# Mutating an antibody Fv against a Flavobacterium DUF4406 protein

The target is a DUF4406 domain-containing protein from an unclassified Flavobacterium: MPSKVYIIGSTNDAMSLHTQQRFLKAQKQLELLNLKVFNPLNSFLLYRESKEKAVRCNLHGLLDSNAVYVLKDAMTSGMKDQAELILAMKMNLLIMHEF

The starting Fv, numbered sequentially along each chain: VH: EVQLVESGGGLVQPGGSLRLSCAASGFTFSSYNMSWVRQAPGKGLEWVSVIYYFGDTYYADSVKGRFTISRHNSKNTLYLQMNSLRAEDTAVYYCARLDGSPIVWGQGTTVTVSS VL: DIVMTQSPSFLSASVGDRVTITCRASQGVNKYRLAWYQQKPGKAPKLLIYAADELQSGVPSRFSGSGSGTEFTLTISSLQPEDFATYYCQQEGSGSTLTFGQGTKLEIK

This is the structural model for those sequences.
């Protein structure tokens, strides 16, 4: 059964090239392992004019996931990533860390 | 007004190649992801490919290794290079901006792959 | 790998009828990445509904959407002559992949 993986990492500068490339690199690595990936930055691309809809889309994506992949920058991004990690632990999701 | 206009369709033999173009206007082309979607005669819509504004690309499994999406930002133009064409690639090909608001589709260009 | 299945595949109805079209996904889909399109012959698809239930600007209020998880519906409350077309549901899955339903052709009875 394929797993659905939500990427946890800083979205403070979601549209920057650096941020997009970091999440996309992680996504491509997970896809090589035949995992389905929810990339939360795609929600900000889809809903460029509604941050609320992008955030709601991301929460829905987290709730549908079986695992999370935690980027190194998640420790520097503040309370959003910590909240997502706490939710993942409460949901008993598999927690994977970028290394 | 946001507009997308496709061109380059035509009749080609199996195994042949064709390059589609999509001219974009009315928005900052270099800031948006761009997609190709196709529709075989009498059939539904099938996503083909996307290119991100930073150049990264994704493809449907049915076209991987044969089709190449690209963009030329200073010309406001999206391209689809189609190689090793097969009969099942026969379709109307739409250029689309499916990222942001508004969502915009071109009028389509027809590709026919036949002996 | 998600399959989107619409029902019915075709529907014959009269002006003024209430019409409901259903889209079922083989796996749960994110409602915020679910859209409905209208397509008339020889024309590009036109967005009607996004985020499963949000009406696109300029679309008549007789169109509405609902659903979550694996089942979504498009409703036309009182069918008009210009509504005879083919309708598609569409979702954006993991990564950048898109999937469309096979379509529902709505014809004049």
């Amino acid at each position: 059964m394929p797993s659905k993986v939500y990427i946890i990492g800083s979205t403070n500068d979601a549209m920057s090239l650096h941020t997009q490339q970091r999440f996309l690199k992680a996504q491509k690595q997970l896809e090589l392992l035949n995992l389905k990936v929810f990339n939360p930055l795609n929600s900000f691309l889809l809903y460029r004019e509604s941050k609320e809809k992008a955030v709601r889309c991301n929460l829905h994506g987290l709730l549908d996931s079986n695992a999370v992949y935690v980027l190194k920058d998640a420790m520097t991004s503040g309370m959003k990533d910590q909240a997502e990690l706490i939710l993942a632990m409460k949901m008993n999701l598999l927690i994977m860390h970028e290394f | 007004e946001v507009q997308l206009v496709e061109s380059g369709g035509g009749l080609v033999q199996p195994g042949g190649s064709l390059r589609l173009s999509c001219a974009a206007s009315g928005f900052t082309f270099s800031s948006y992801n761009m997609s190709w979607v196709r529709q075989a005669p009498g059939k539904g819509l099938e996503w083909v490919s996307v290119i991100y504004y930073f150049g990264d690309t994704y493809y449907a499994d049915s076209v991987k290794g044969r089709f190449t999406i690209s963009r030329h930002n200073s010309k406001n133009t999206l391209y689809l290079q189609m190689n090793s064409l097969r009969a099942e690639d026969t379709a109307v090909y739409y250029c689309a901006r499916l990222d942001g608001s508004p969502i915009v589709w071109g009028q389509g260009t027809t590709v026919t792959v036949s002996s | 790998d998600i399959v989107m299945t619409q029902s019915p595949s075709f529907l014959s109805a009269s002006v003024g009828d209430r019409v409901t079209i259903t889209c079922r996904a083989s796996q749960g889909v994110n409602k915020y990445r679910l859209a409905w399109y209208q397509q008339k012959p020889g024309k590009a698809p036109k967005l009607l509904i996004y985020a499963a239930d949000e009406l696109q600007s300029g679309v008549p209020s007789r169109f509405s959407g609902s659903g979550s998880g694996t089942e979504f519906t498009l409703t036309i409350s009182s069918l008009q002559p210009e509504d005879f077309a083919t309708y598609y549901c569409q979702q954006e899955g993991s990564g950048s992949t898109l999937t469309f339903g096979q379509g529902t052709k709505l014809e004049i009875k």

All structures and binding effects here are computed estimates that only experiments could confirm.

## Heavy-chain F54N and light-chain S96L

Q: Are heavy-chain F54N and light-chain S96L likely to strengthen binding?

A: No, they are probably neutral, so the parent, the best design so far, stays. Phe54 packs against target Leu17, Gln20 and Leu24, whereas the smaller Asn keeps only Leu24. Leu96 adds packing on target Asn42, perhaps compensating.

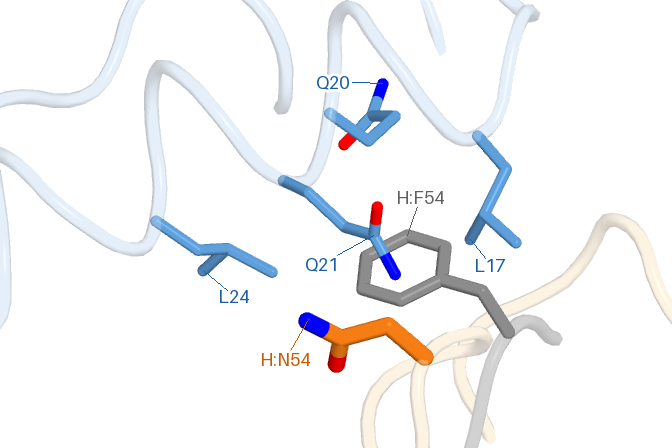
Heavy-chain F54N near target Leu17, Gln20 and Leu24, with the old side chain gray, the new one orange and the target blue. Dashes in these pictures mark polar contacts in a single prediction; the discussion ignores those that don't recur across predictions.

## Heavy-chain Y58R and light-chain Y32R

Q: Do heavy-chain Y58R and light-chain Y32R compromise recognition of the target?

A: Yes, predicted recognition suffers badly, with no reliable pose. In the parent, Tyr58 packs on target Leu24 and Lys28, and Tyr32 on Arg56, Cys57 and His60. Both arginines would face positive charge, so repulsion is plausible.

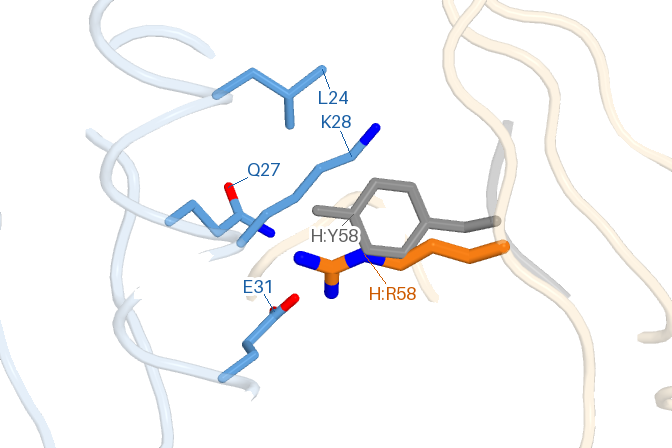
Heavy-chain Y58R overlaid on the parent's pose, near target Leu24, Gln27, Lys28 and Glu31.

## Heavy-chain N33E and F54P

Q: Compared with the parent, does the heavy-chain N33E and F54P variant bind better?

A: No, predicted binding declines steeply, and its placement is uncertain. Asn33 only grazes target Leu45 and Arg48. Proline removes the aromatic ring at 54 and may distort CDR-H2, though either mutation could be responsible.

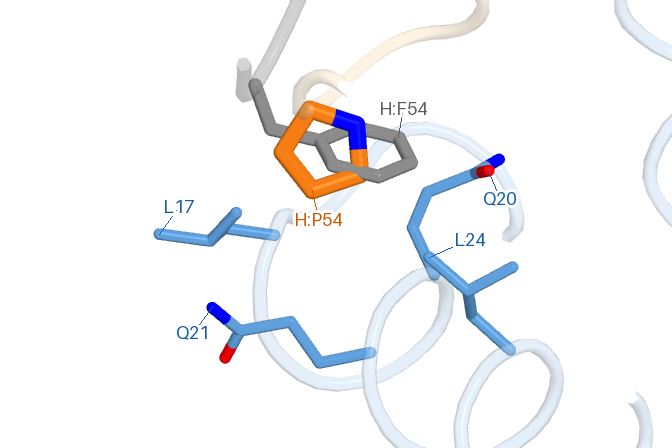
Heavy-chain F54P near target Leu17, Gln20 and Leu24.

## Heavy-chain F54Q and light-chain N30Y

Q: Where does the variant with heavy-chain F54Q and light-chain N30Y stand?

A: Far behind the parent in predicted binding, without a dependable pose. Asn30 hydrogen-bonds to the target's Cys57 backbone, and bulky Tyr may not fit there. The earlier tolerance of polar Asn54 casts some suspicion on N30Y, without isolating it.

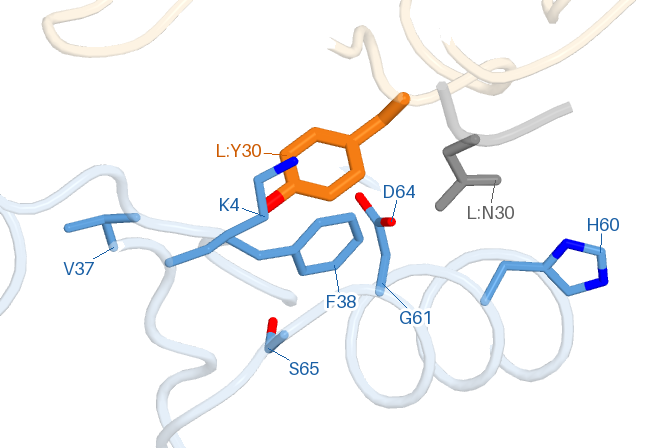
Light-chain N30Y near target Phe38, His60, Gly61 and Asp64.

## Light-chain Y32D and E54D

Q: Do light-chain Y32D and E54D hurt binding?

A: Yes, they are predicted to hurt greatly, leaving no convincing pose. Asp32 offers little surface to replace tyrosine's packing on target Arg56, Cys57 and His60. Shortening Glu54 may also strain its salt bridge to target Lys53.

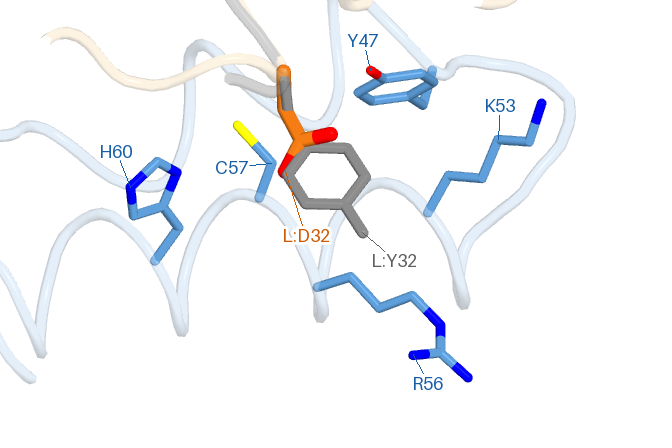
Light-chain Y32D near target Tyr47, Arg56, Cys57 and His60.

## Heavy-chain D99E and light-chain G95S

Q: Do heavy-chain D99E and light-chain G95S make the association less stable?

A: No, the modelled association becomes more stable, and this variant becomes the parent. Glu99, in CDR-H3, keeps aspartate's packing on target Leu45 and salt bridge to Arg48. Ser95, in CDR-L3, turns a glancing contact into a backbone hydrogen bond with target Val37. Heavy-chain Ser101 gains a hydrogen bond to target Glu49, while Gly100 loses one to Leu45. Longer reach at 99 or a less flexible backbone at 95 could explain the gain.

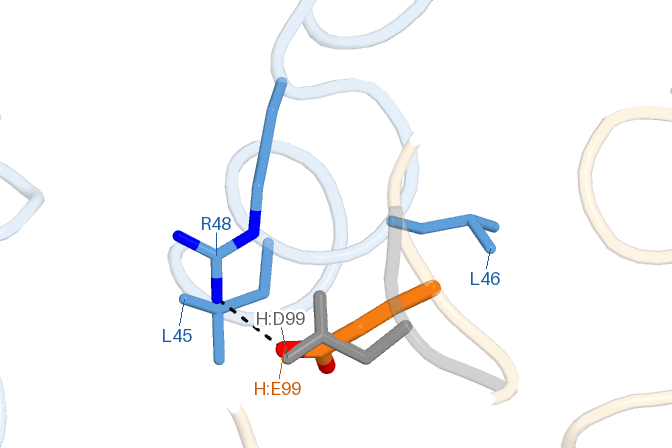
Heavy-chain D99E near target Leu45, Leu46 and Arg48.

## Light-chain Y32F and S94M

Q: Are light-chain Y32F and S94M likely to strengthen binding?

A: No, they probably weaken it severely, and no trustworthy pose emerges. Phe32 lacks only tyrosine's hydroxyl, while Met94 adds bulk where serine rests against target Phe38. Crowding is possible, but the contacts cannot settle the cause.

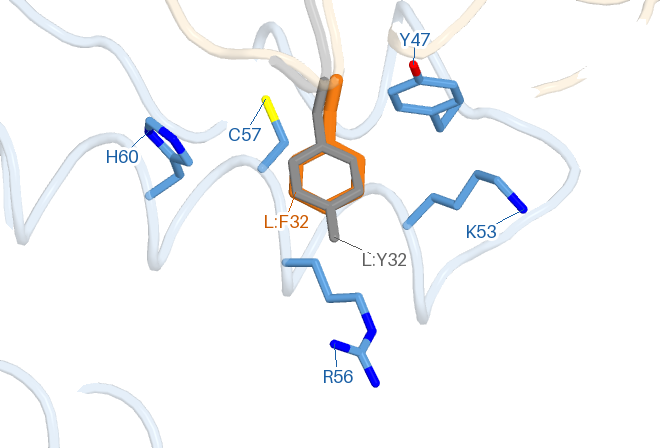
Light-chain Y32F overlaid on the parent's pose, near target Tyr47, Arg56, Cys57 and His60.

## Heavy-chain Y58N and L98F

Q: Do heavy-chain Y58N and L98F compromise recognition?

A: Yes, predicted recognition is poorer. Tyr58 packs on target Leu24 and hydrogen-bonds to Gln27, while Asn, presumably too short, makes no lasting contact. Phe98 merely brushes target Leu46, as leucine does, and heavy-chain Ser101 loses its bond to target Glu49.

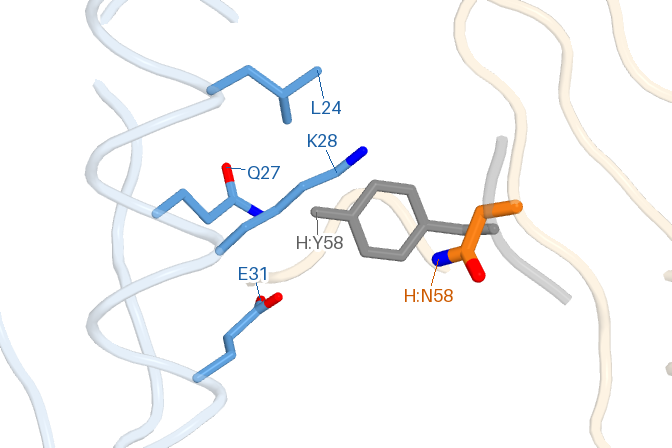
Heavy-chain Y58N near target Leu24 and Gln27.

## Light-chain Y32M and Y50R

Q: Compared with the parent, does the light-chain Y32M and Y50R variant bind better?

A: Yes, predicted binding improves, and both mutations carry forward. Flexible Met32 keeps the backbone hydrogen bond to target Tyr47 and the packing on Arg56, Cys57 and His60, and adds packing on Tyr47 and Lys53. Framework residue Arg50 gives up tyrosine's contact with target Lys53 but still packs on Tyr47, hydrogen-bonds to the Leu46 backbone and forms a salt bridge with Glu49. Closer packing and complementary charge may both contribute.

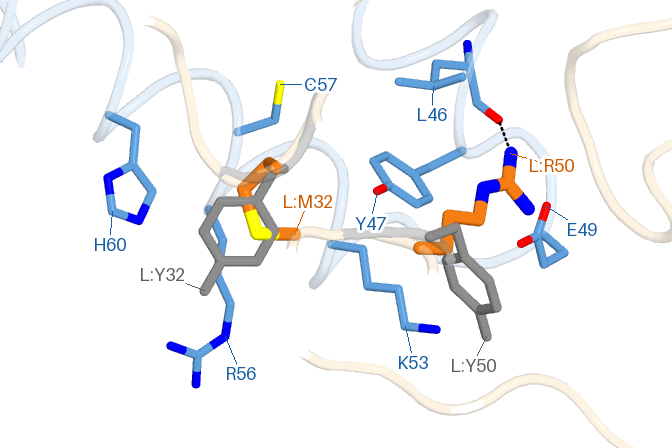
Light-chain Y32M and Y50R near target Leu46, Tyr47, Glu49, Lys53 and Cys57.

## Heavy-chain N33Y and Y52T

Q: Where does the heavy-chain N33Y and Y52T variant stand?

A: Far behind the parent, by prediction. Tyr52 hydrogen-bonds to target Asn42 and packs on Leu45, and the short Thr holds neither. Tyr33 gains a hydrogen bond to target Gln20 and packs on Leu45, but a ring here apparently cannot substitute for one at 52.

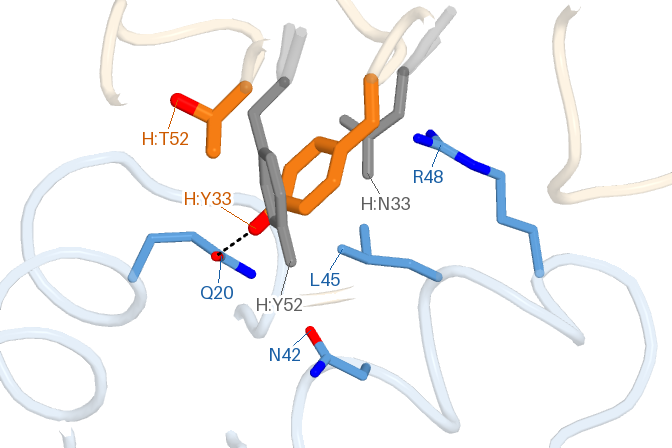
Heavy-chain N33Y and Y52T near target Gln20, Asn42 and Leu45.

## Heavy-chain F54W and E99D

Q: Do heavy-chain F54W and E99D hurt binding?

A: Yes, heavily in the prediction, and the pose becomes unreliable. Tryptophan may be too large for phenylalanine's place against target Leu17, Gln20 and Leu24. Asp99 shortens the partner of target Arg48, although the starting design docks with that residue.

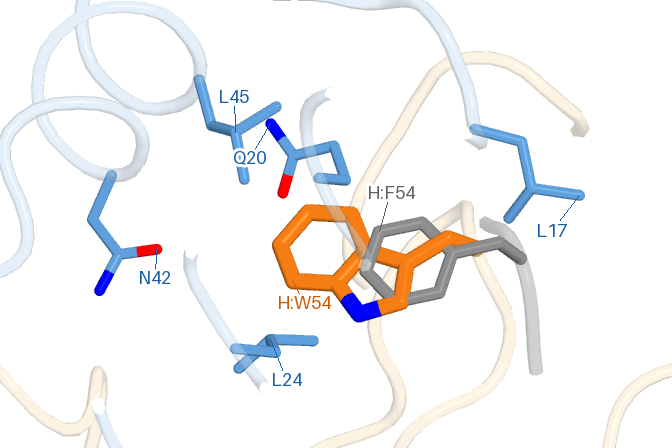
Heavy-chain F54W overlaid on the parent's pose, near target Leu17, Gln20 and Leu24.

## Heavy-chain D56I and S101K

Q: Do heavy-chain D56I and S101K make the association less stable?

A: No, computed stability rises, making this the new parent. In CDR-H2, Ile56 trades aspartate's salt bridge with target Lys28 for hydrophobic packing on Leu24. Exposed salt bridges are often worth little, so the trade may pay. Lys101 packs on target Glu49 as serine does, and its positive charge may help, though no salt bridge appears.

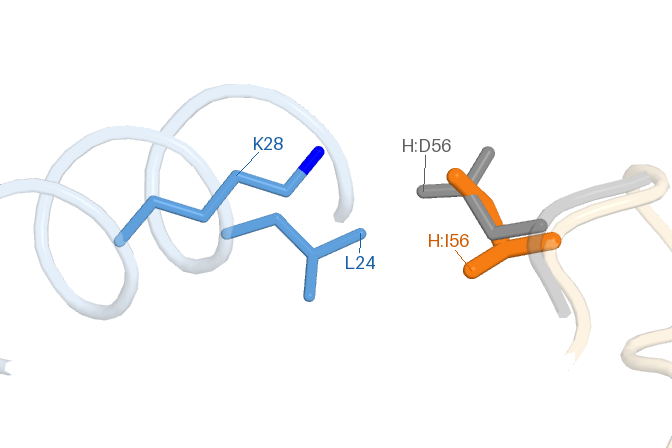
Heavy-chain D56I near target Leu24 and Lys28.

## Heavy-chain N33Q and E99D

Q: Are heavy-chain N33Q and E99D likely to strengthen binding?

A: No, they probably weaken it. Gln33 skims target Leu45 and Arg48 just as Asn does, and Asp99 retains the Arg48 salt bridge and packing on Leu45 and Leu46. The contacts do not explain the decline. Every comparison at 99 favors the Glu-bearing design, but always alongside another mutation.

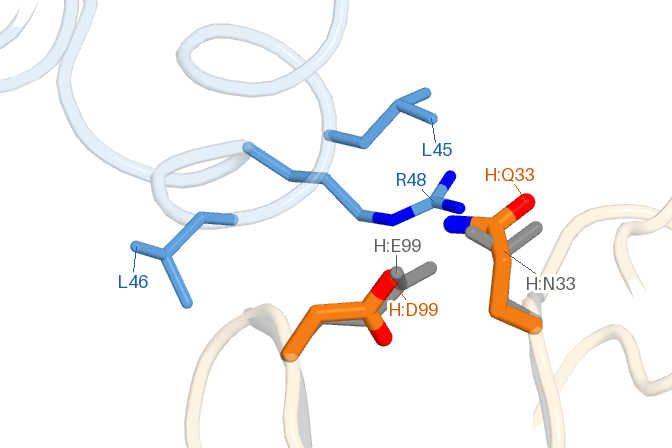
Heavy-chain E99D and N33Q near target Leu45, Leu46 and Arg48.

## Heavy-chain Y53L and G100A

Q: Do heavy-chain Y53L and G100A compromise recognition?

A: Yes, predicted recognition falls sharply. Leu53 loses tyrosine's hydrogen bond to the target's Met15 backbone and its packing on Leu45. Ala100 loses the backbone bond that glycine now makes with target Leu46. Heavy-chain Tyr52 and Glu99 also slip off Leu45, suggesting that the loops shift.

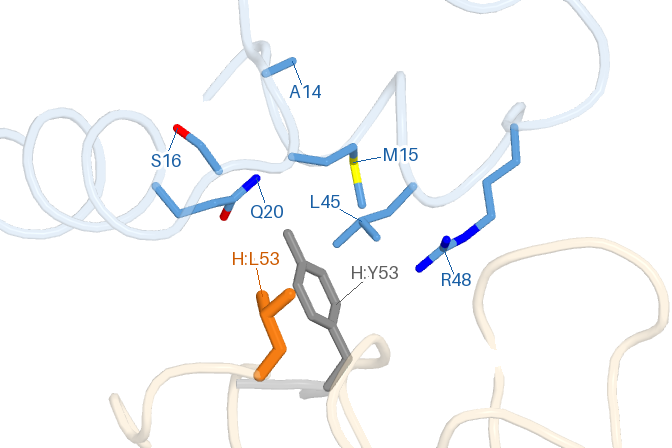
Heavy-chain Y53L near target Met15, Gln20 and Leu45.

## Heavy-chain Y32L and light-chain R33S

Q: Compared with the parent, does the variant with heavy-chain Y32L and light-chain R33S bind better?

A: No, predicted binding declines. Leu32 still packs on target Arg48, but Ser33 loses arginine's hydrogen bond to target Ser43 and packing on Cys57. That lost reach is the likelier cause, though heavy-chain Ile56 also leaves target Leu24.

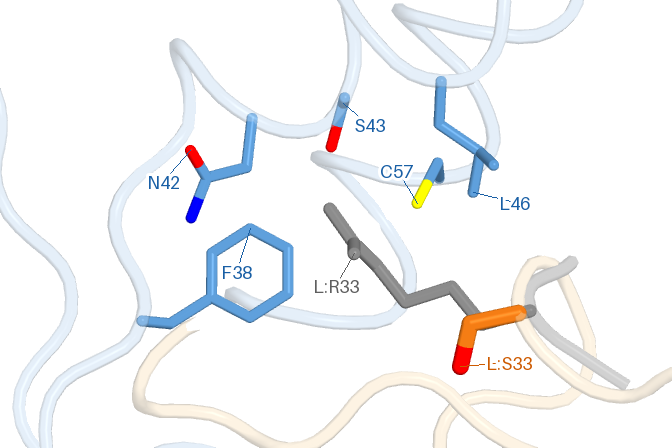
Light-chain R33S near target Ser43, Leu46 and Cys57.

## Heavy-chain K101R and light-chain E92I

Q: Where does the variant with heavy-chain K101R and light-chain E92I stand?

A: Level with the parent in predicted binding, so neither mutation is kept. Arg101 still packs on target Glu49 but brings its charge near the positive Lys53. Ile92 packs on target Leu46 as glutamate does, suggesting that charge there is dispensable.

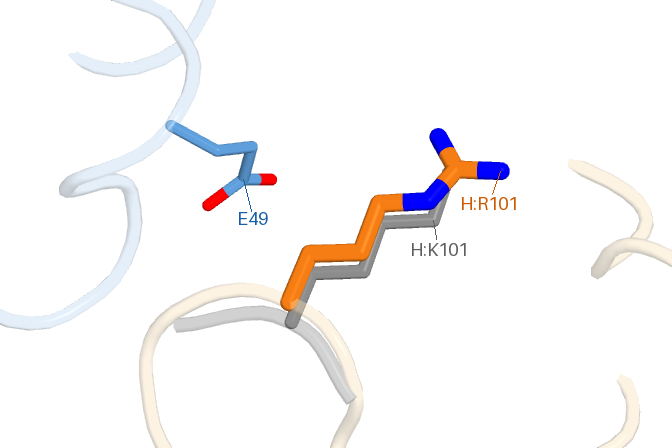
Heavy-chain K101R near target Glu49.

## What this target wants

The best design carries heavy-chain D56I, D99E and S101K with light-chain Y32M, Y50R and G95S. It has a confidently modelled interface and is predicted to bind far better than the start.

Its sequence: VH: EVQLVESGGGLVQPGGSLRLSCAASGFTFSSYNMSWVRQAPGKGLEWVSVIYYFGITYYADSVKGRFTISRHNSKNTLYLQMNSLRAEDTAVYYCARLEGKPIVWGQGTTVTVSS VL: DIVMTQSPSFLSASVGDRVTITCRASQGVNKMRLAWYQQKPGKAPKLLIRAADELQSGVPSRFSGSGSGTEFTLTISSLQPEDFATYYCQQEGSSSTLTFGQGTKLEIK

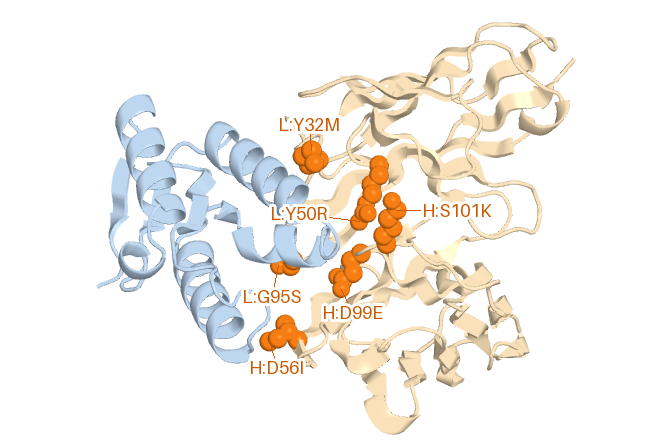
The final complex, with the target pale blue, the binder pale orange and the mutated side chains as orange spheres.

Because the mutations come in pairs, individual preferences remain inferences. The predictions favor a binder that grips the target from Asn42 to Glu49 with both chains. In the heavy chain, that means Tyr52 and Tyr53 for hydrogen bonds and packing around target Leu45, Glu99 opposite Arg48, and a small Gly100 against the Leu46 backbone. Target Glu49 appears to welcome positive neighbors at heavy-chain 101 and light-chain 50.

On the flanking helices, the predictions favor heavy-chain Phe54 and Ile56 against target Leu17 and Leu24, and flexible, nonpolar light-chain Met32 along target Lys53 to His60. Light-chain Asn30, Arg33 and Glu54 supply polar anchors, while the small Ser94 and Ser95 hydrogen-bond to target Val37 and Gln27, respectively.

The predictions disfavor variants that shrink heavy-chain Tyr52, Tyr53, Tyr58 or Glu99 or light-chain Arg33, put Pro, Gln or Trp at heavy-chain 54, add bulk at light-chain 30 or 94, or place either charge at light-chain 32.